Side-chain recognition between a nanobody and a trigger factor domain

The target was the FKBP-type prolyl isomerase domain of trigger factor, a bacterial ribosome-associated chaperone, from Solibacter usitatus.

Target sequence: GDFAVVSLESLEGVSGDPVKTDEMQLEIGAKETFEAFNENLRGLSPGDEKDFEVEYPADYGSEKLAGRKVKFHAVVKGLRKKELP

The binder was a nanobody of 125 residues, numbered sequentially along the chain rather than by an antibody scheme.

Starting sequence: EVQLVESGGGVVQPGRSLRLSCAASGFPFSQYFMHWVRQAPGKGLEWIGNIDFFGQTNYNPSLKSLVTISRDDSTNTLYLQMNSLRAEDTAIYYCARANYNLFTPPRPGGPFDYWGKGTLVTVSS

The predicted pose of the binder on its target:
């Protein structure tokens, strides 16, 4: 599908407390998406989990992430097909 | 479509407080940094502050003691609380969406990709 619903938890690399999010939507394969997300989430199914690193640019607006290489644990919660115009 | 609709503006007396709201729709609000920006008559834009998708706020240092930004992801609403208002706080107040989120890097062309139409706050005795 074109969208994955994922939860993410940082394992390493963030400043201060770990980042944890739940049920966030990601368009897999979108041009603007960090390629690490696209590469690591493509082909996964609901219930699958994967650890991978994402490198955030220094000019990113979050001090917890900016300029850091963050290791995430991702759990795919669901898939949603993109509705095309 | 992405929509941002500010409300809560109006005429207030100096020294009073006011809370502005920004209703968001058409996008996954909880995944985005949201900002407040204002423009006083005849002046350029002034950044007020932001709130990220896990609730951390950053403020313009000159306004930090006077403003509080919060968000309610269950209602897709961004808030700006302003205290001890002064005549120089008269401005159109805009909410704006950052051009990036947790999954996307910042893009060229400025920090915001969508703006509301603004709500006017007039501080007058």
């Amino acid at each position: 599908g074109d969208f994955a619903v994922v939860s993410l938890e940082s394992l390493e690399g963030v400043s201060g407390d770990p980042v944890k999010t739940d049920e966030m939507q990601l368009e897999i394969g979108a041009k603007e998406t960090f390629e690490a997300f696209n590469e690591n989430l493509r082909g996964l199914s609901p219930g699958d989990e994967k650890d991978f690193e994402v490198e955030y640019p220094a000019d990113y607006g979050s001090e917890k992430l900016a300029g850091r290489k963050v290791k995430f644990h991702a759990v795919v919660k669901g898939l949603r097909k993109k509705e095309l115009p | 479509e992405v929509q941002l609709v500010e409300s809560g503006g109006g005429v207030v007396q100096p020294g009073r407080s006011l809370r502005l709201s920004c209703a968001a729709s058409g996008f996954p609000f909880s995944q985005y940094f949201m900002h407040w920006v204002r423009q006083a008559p005849g002046k350029g834009l002034e950044w007020i502050g932001n709130i990220d998708f896990f609730g951390q706020t950053n403020y313009n240092p000159s306004l930090k003691s006077l403003v509080t930004i919060s968000r309610d992801d269950s209602t897709n609403t961004l808030y700006l609380q302003m205290n001890s208002l002064r005549a120089e706080d008269t401005a159109i107040y805009y909410c704006a969406r950052a051009n990036y989120n947790l999954f996307t890097p910042p893009r060229p062309g400025g920090p915001f990709d969508y703006w509301g139409k603004g709500t006017l706050v007039t501080v007058s005795s």

The site on the target included a hydrophobic patch formed by the strand residues Val6, Leu8, Met24, Leu26 and Phe72 and the helix residue Phe37. Around it lay the stretch from Val19 to Gln25, a loop bearing Glu32 and Phe34, and another loop running from Pro57 to Leu65. The nanobody met this surface with all three binding loops, CDR1, CDR2 and CDR3. None of these binders was made or assayed; both structures and binding effects were computed.

1. With serine in place of the binder's Thr104, the nanobody was predicted to bind about as tightly as the starting design, which remained the current lead. Either side chain at this CDR3 position rested against the target's Glu32, suggesting that threonine's extra methyl group contributed little.

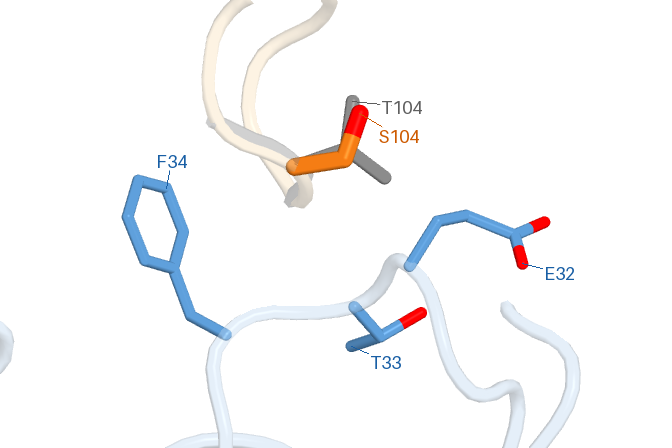
Serine (orange) in place of the binder's Thr104 (gray), with the target's Glu32, Thr33 and Phe34 in blue. Only one of the repeated predictions is pictured each time, with dashes for its possible hydrogen bonds; the description keeps to bonds found in a majority of the models.

2. Phenylalanine in place of Leu102, in CDR3, yielded a tighter predicted binder, which became the current lead. Leucine had touched the target's Leu8. The ring kept that contact and also reached the target's Met24, Leu65 and Phe72. The residue's backbone hydrogen bond to target Tyr56 persisted, while that to Tyr60 was lost. Fuller coverage of the hydrophobic patch probably outweighed the loss.

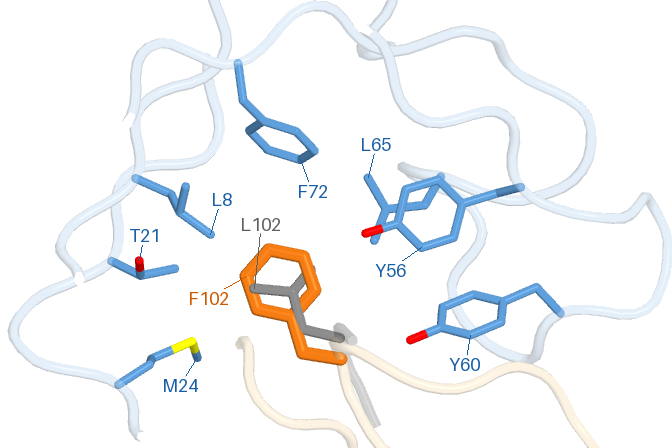
Phenylalanine in place of the binder's Leu102, with the target's Leu8, Met24, Tyr56, Tyr60, Leu65 and Phe72.

3. A design with tryptophan in place of Phe103 was set against the current lead, and its predicted binding was about the same, so phenylalanine stayed. This CDR3 residue already lay against the target's Val6, Leu8, Met24, Leu26 and Phe37. Tryptophan kept them all and hydrogen-bonded to the backbone of target Gln25, but the binder's Gln31 and Phe54 each lost some packing. The gains and losses may have cancelled.

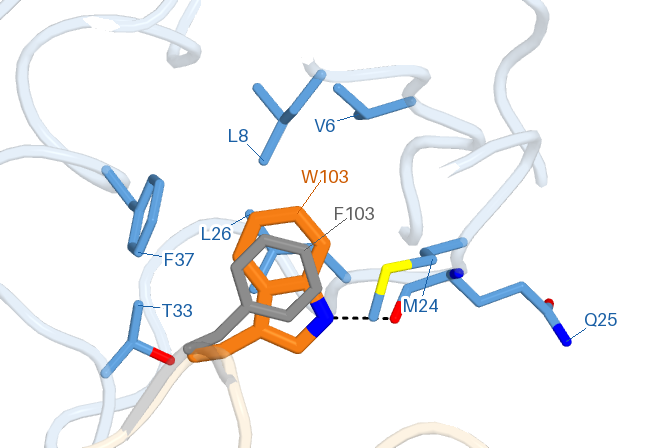
Tryptophan in place of the binder's Phe103, with the target's Val6, Leu8, Met24, Gln25, Leu26 and Phe37.

4. When serine in place of the binder's Phe102 was modeled, the complex was greatly destabilized, and the current lead stood. No reliable binding arrangement emerged, so the new contacts could not be described. A small polar side chain presumably could not cover the target's Leu8, Met24, Leu65 and Phe72 as the ring had done.

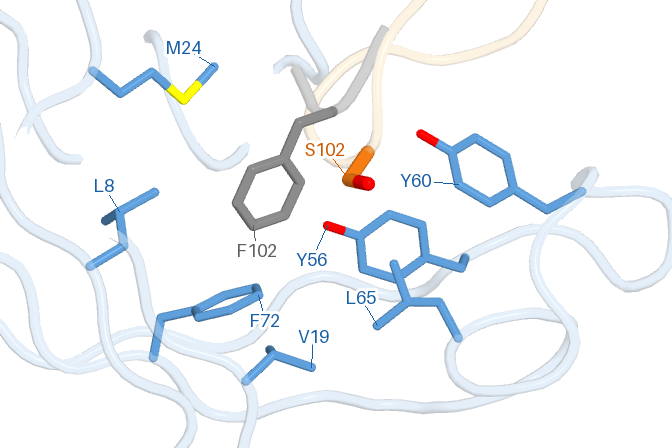
Serine in place of the binder's Phe102, with the target's Leu8, Met24, Leu65 and Phe72.

5. Leucine in place of Ser30, histidine in place of Tyr100 and valine in place of Phe103 together weakened the nanobody's predicted binding and were not kept. Position 30 in CDR1 still only grazed the target, and histidine preserved tyrosine's contacts. Valine touched the target's Leu26, Thr33 and Phe37 but no longer reached Val6, Leu8 or Met24. That shortfall was a plausible cause, although no design tested valine alone.

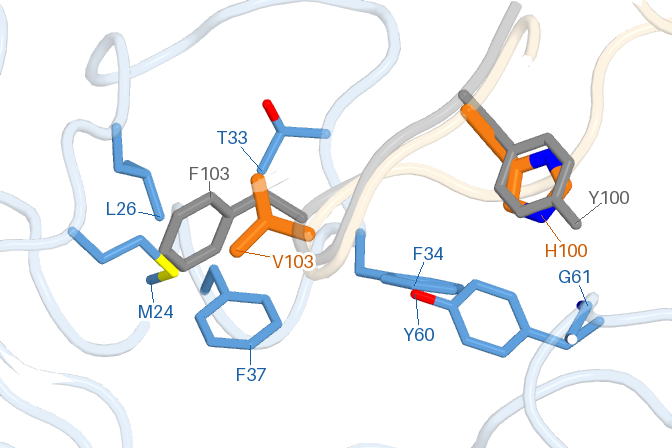
Valine in place of the binder's Phe103 and histidine in place of its Tyr100, with the target's Leu26, Phe37, Tyr60 and Gly61.

6. Glycine in place of the binder's Tyr100 was predicted to disfavor complex formation, and tyrosine was retained. This CDR3 side chain had leaned on the target's Tyr60 and hydrogen-bonded to the backbone of Gly61, whereas glycine made no lasting contact. Losing this hold, perhaps along with greater loop flexibility, likely explained the decline.

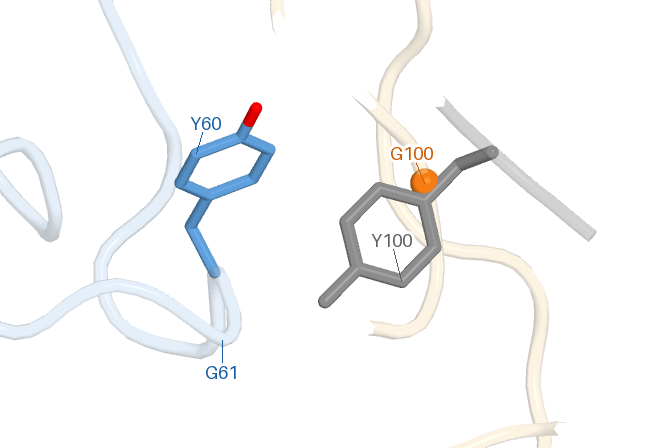
Glycine in place of the binder's Tyr100, with the target's Tyr60 and Gly61.

7. With isoleucine in place of Phe54, lysine in place of Gln56 and leucine in place of Phe103, the nanobody was predicted to bind far less tightly than the current lead, which stood. In CDR2, Phe54 had covered the target's Val19, Lys64 and Leu65, and the binder's Gln56 had hydrogen-bonded to target Glu63. The new design could not be placed on the target with confidence. Removing aromatic rings from both CDR2 and CDR3 may have been costly, but the effects could not be separated.

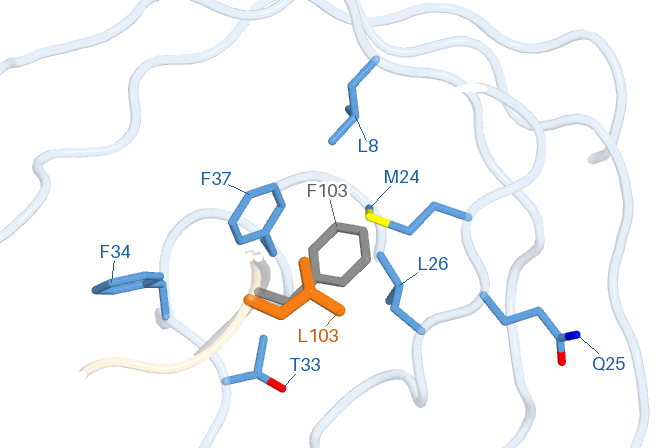
Leucine in place of the binder's Phe103, with the target's Leu8, Met24, Leu26 and Phe37.

8. Arginine in place of Ser30, in CDR1, yielded a tighter predicted binder and became part of the current lead. Serine had merely brushed the target's Met24, while the longer arginine donated a hydrogen bond to the backbone of target Asp22. Its positive charge may also have suited the acidic Asp22 and Glu23 there. The gain came despite some lost packing at the binder's Phe54 and Phe102.

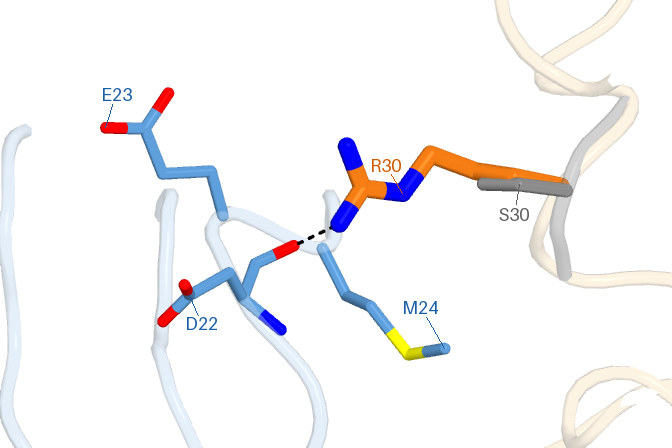
Arginine in place of the binder's Ser30, with the target's Asp22, Glu23 and Met24.

9. Tryptophan in place of the binder's Phe103 was set against the current lead, now carrying Arg30, and its predicted binding was essentially indistinguishable. The change was not kept. The indole again hydrogen-bonded to the backbone of target Gln25, while the binder's neighboring Phe102 lost contact with target Phe72 and its bond to Tyr56. The patch apparently accommodated the larger ring without net benefit.

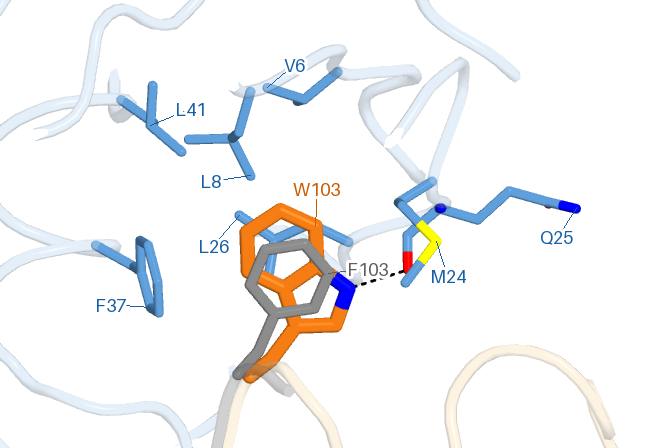
Tryptophan in place of the binder's Phe103, with the target's Val6, Met24, Gln25, Leu26, Phe37 and Leu41.

10. When the binder was modeled with serine in place of Arg30, threonine in place of Tyr100 and tyrosine in place of Arg107, the complex was strongly destabilized, and the design was dropped. The hydrogen bonds to the target backbone at Asp22 and Gly61 disappeared, and threonine scarcely reached target Tyr60. Position 107 in CDR3 lost only a glancing contact with target Glu32. Designs 6 and 8 pointed to the first two changes as likely contributors.

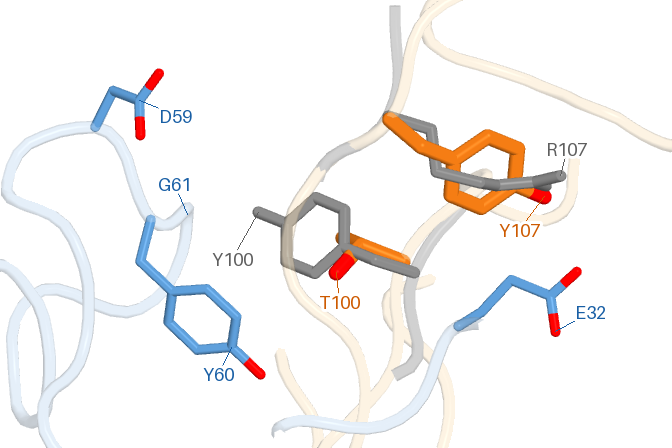
Threonine in place of the binder's Tyr100 and tyrosine in place of its Arg107, with the target's Glu32, Asp59, Tyr60 and Gly61.

11. Isoleucine in place of Asp52, in CDR2, weakened predicted binding, so aspartate stayed. The carboxylate had hydrogen-bonded to the target's Ser62. Isoleucine still touched that serine but could offer its hydroxyl no partner, which suggested that this spot needed polar complementarity more than hydrophobic bulk.

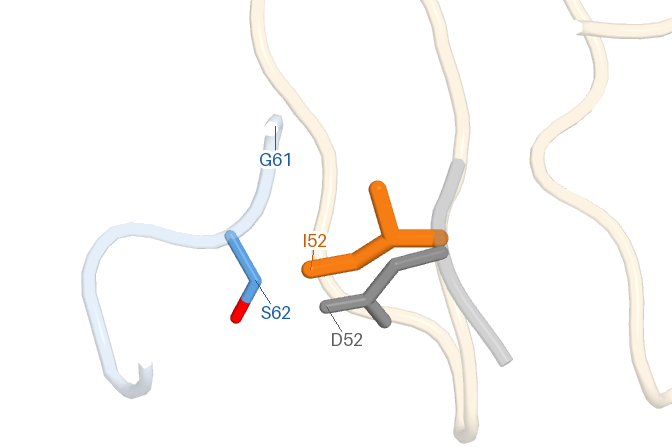
Isoleucine in place of the binder's Asp52, with the target's Gly61 and Ser62.

12. Serine in place of the binder's Thr104, applied to the current lead, was predicted to leave complex formation essentially unaffected and was not adopted. As in design 1, the contact with target Glu32 survived, so the two small hydroxyl side chains seemed interchangeable in both backgrounds.

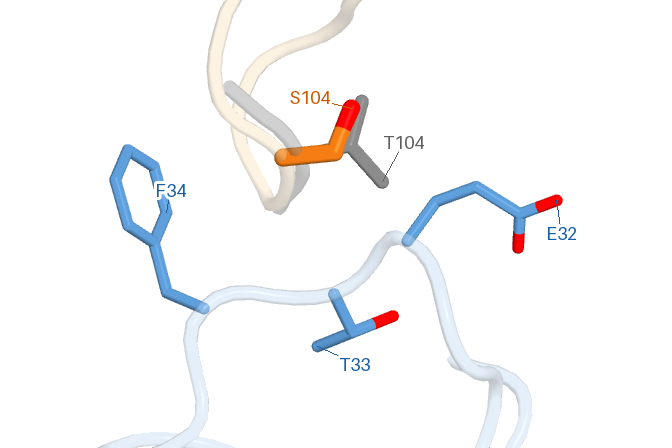
Serine in place of the binder's Thr104, with the target's Glu32, Thr33 and Phe34.

13. With isoleucine in place of Phe33, glutamate in place of Asn58 and histidine in place of Arg107, the nanobody was predicted to bind more tightly and became the current lead. In CDR1, phenylalanine had spanned the target's Tyr60, Gly61 and Ser62, while isoleucine touched only Gly61. The other two positions lost their faint contacts. Meanwhile, the binder's Asp52 and Phe53 settled against target Ser62, and its Phe54 regained target Lys64. CDR2 may have seated more closely, but no single change could be credited.

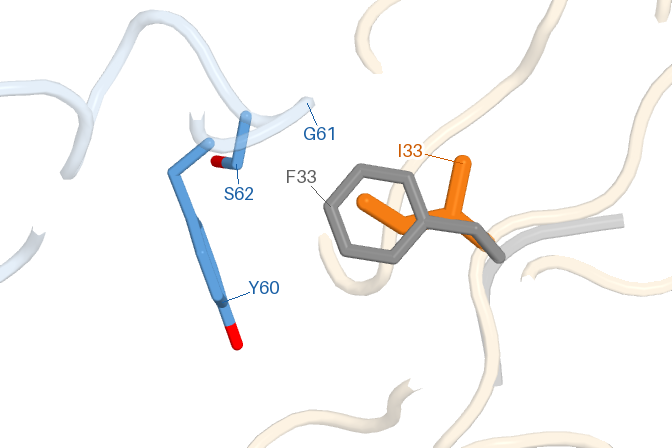
Isoleucine in place of the binder's Phe33, with the target's Tyr60, Gly61 and Ser62.

14. Isoleucine in place of Phe54, methionine in place of Phe102 and glutamine in place of Thr104 yielded a much looser predicted binder, which was discarded. Isoleucine lost the target's Thr21 and Leu65, methionine lost its Met24, Phe37 and Leu65, and glutamine still met its Glu32. Broad rings probably covered these surfaces better than branched or flexible chains, though the share of each change remained unknown.

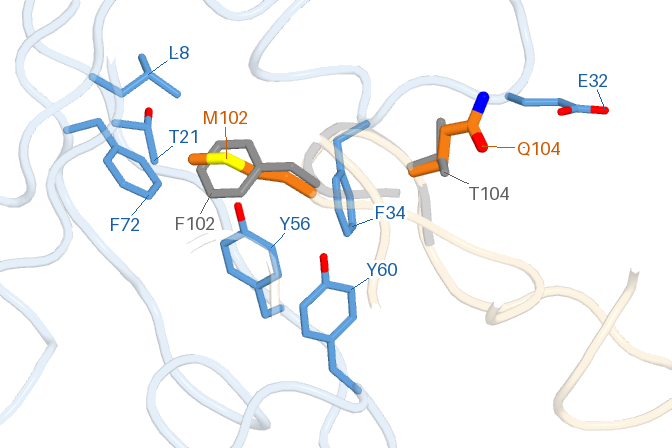
Methionine in place of the binder's Phe102 and glutamine in place of its Thr104, with the target's Leu8, Thr21, Glu32 and Phe72.

15. A design with asparagine in place of Asp52, valine in place of Asn101 and methionine in place of Pro105 was compared with the current lead, and its predicted binding was far inferior. It gave no dependable arrangement and was set aside. The original residues had, respectively, hydrogen-bonded to target Ser62, bonded through the backbone to target Tyr60, and rested on target Phe34. Since asparagine and proline often support turns, the changes might have distorted CDR3, but there were no contacts to confirm this.

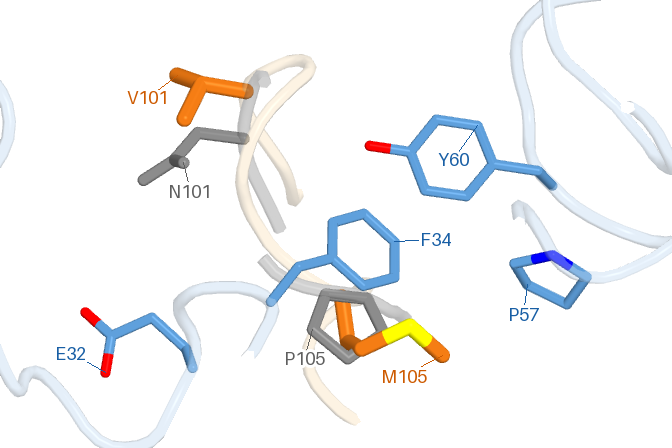
Methionine in place of the binder's Pro105 and valine in place of its Asn101, with the target's Glu32, Phe34, Pro57 and Tyr60.

16. When the binder was modeled with tyrosine in place of Arg30, leucine in place of Ile33 and methionine in place of Thr104, the complex was greatly destabilized, and the current lead stood. Tyrosine exchanged the bond to target Asp22 for contact with target Met24 and a hydrogen bond to the backbone of Gln25, against which the binder's Gln31 lost its packing. Leucine and methionine kept their predecessors' partners. These modest shifts did not explain so large a loss.

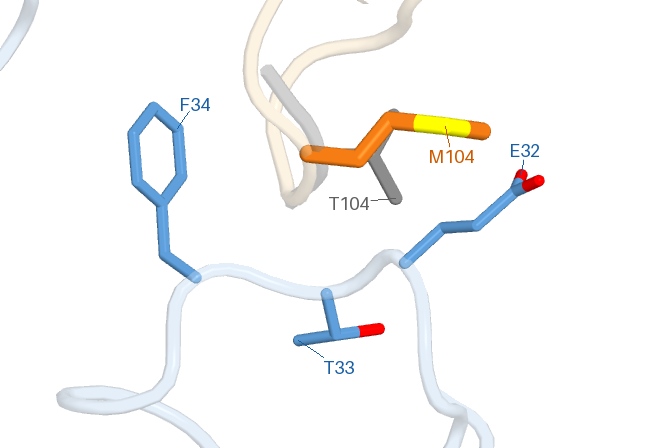
Methionine in place of the binder's Thr104, with the target's Glu32, Thr33 and Phe34.

17. Tryptophan in place of Phe54, in CDR2, improved predicted binding and was carried into the current lead. The indole retained contact with the target's Val19, Thr21, Lys64 and Leu65 and added a hydrogen bond to the backbone of Lys20, which a phenyl ring could not donate. The binder's Arg30 and Asn50 also gained bonds to the target backbone at Glu23 and Gly61, respectively. Adding polar bonds while keeping aromatic coverage probably accounted for the gain.

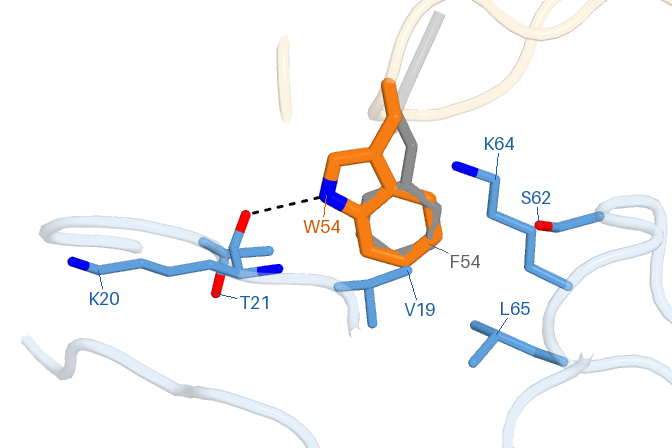
Tryptophan in place of the binder's Phe54, with the target's Val19, Lys20, Thr21, Lys64 and Leu65.

Design 17 ranked best overall, with a confidently modeled interface and far better predicted binding than the start. It differed from the starting nanobody in carrying Arg30, Ile33, Trp54, Glu58, Phe102 and His107.

Final sequence: EVQLVESGGGVVQPGRSLRLSCAASGFPFRQYIMHWVRQAPGKGLEWIGNIDFWGQTEYNPSLKSLVTISRDDSTNTLYLQMNSLRAEDTAIYYCARANYNFFTPPHPGGPFDYWGKGTLVTVSS

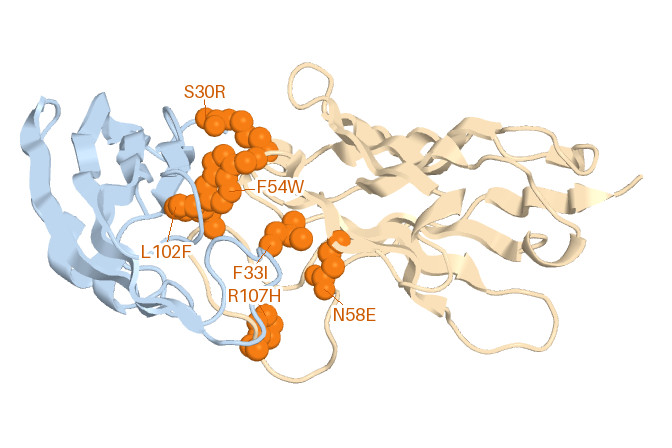
The whole final complex, with the target pale blue, the binder pale orange and the side chains that differed from the start as orange spheres.

The predictions favored a binder that covered the target's hydrophobic patch with adjacent aromatic residues in CDR3. Phenylalanine surpassed leucine at binder position 102 and far surpassed serine, while phenylalanine and tryptophan served about equally at 103. Around this core, they favored binder side chains able to form hydrogen bonds: Arg30, Trp54 and Tyr100 to the target's backbone, and Asp52 to its Ser62. Binder position 104 accepted threonine or serine, and Ile33, Glu58 and His107 were supported only as a group.

The changes to avoid in the binder, by these predictions, were serine at 102, glycine at 100 and isoleucine at 52. Combinations that put nonaromatic residues at 54, 102 or 103, or replaced Asn101 and Pro105, also fared poorly, although those effects were not isolated. Extra bulk alone was no assurance of a gain: the larger side chains that the predictions favored either covered more of the hydrophobic patch or reached a backbone partner at its rim.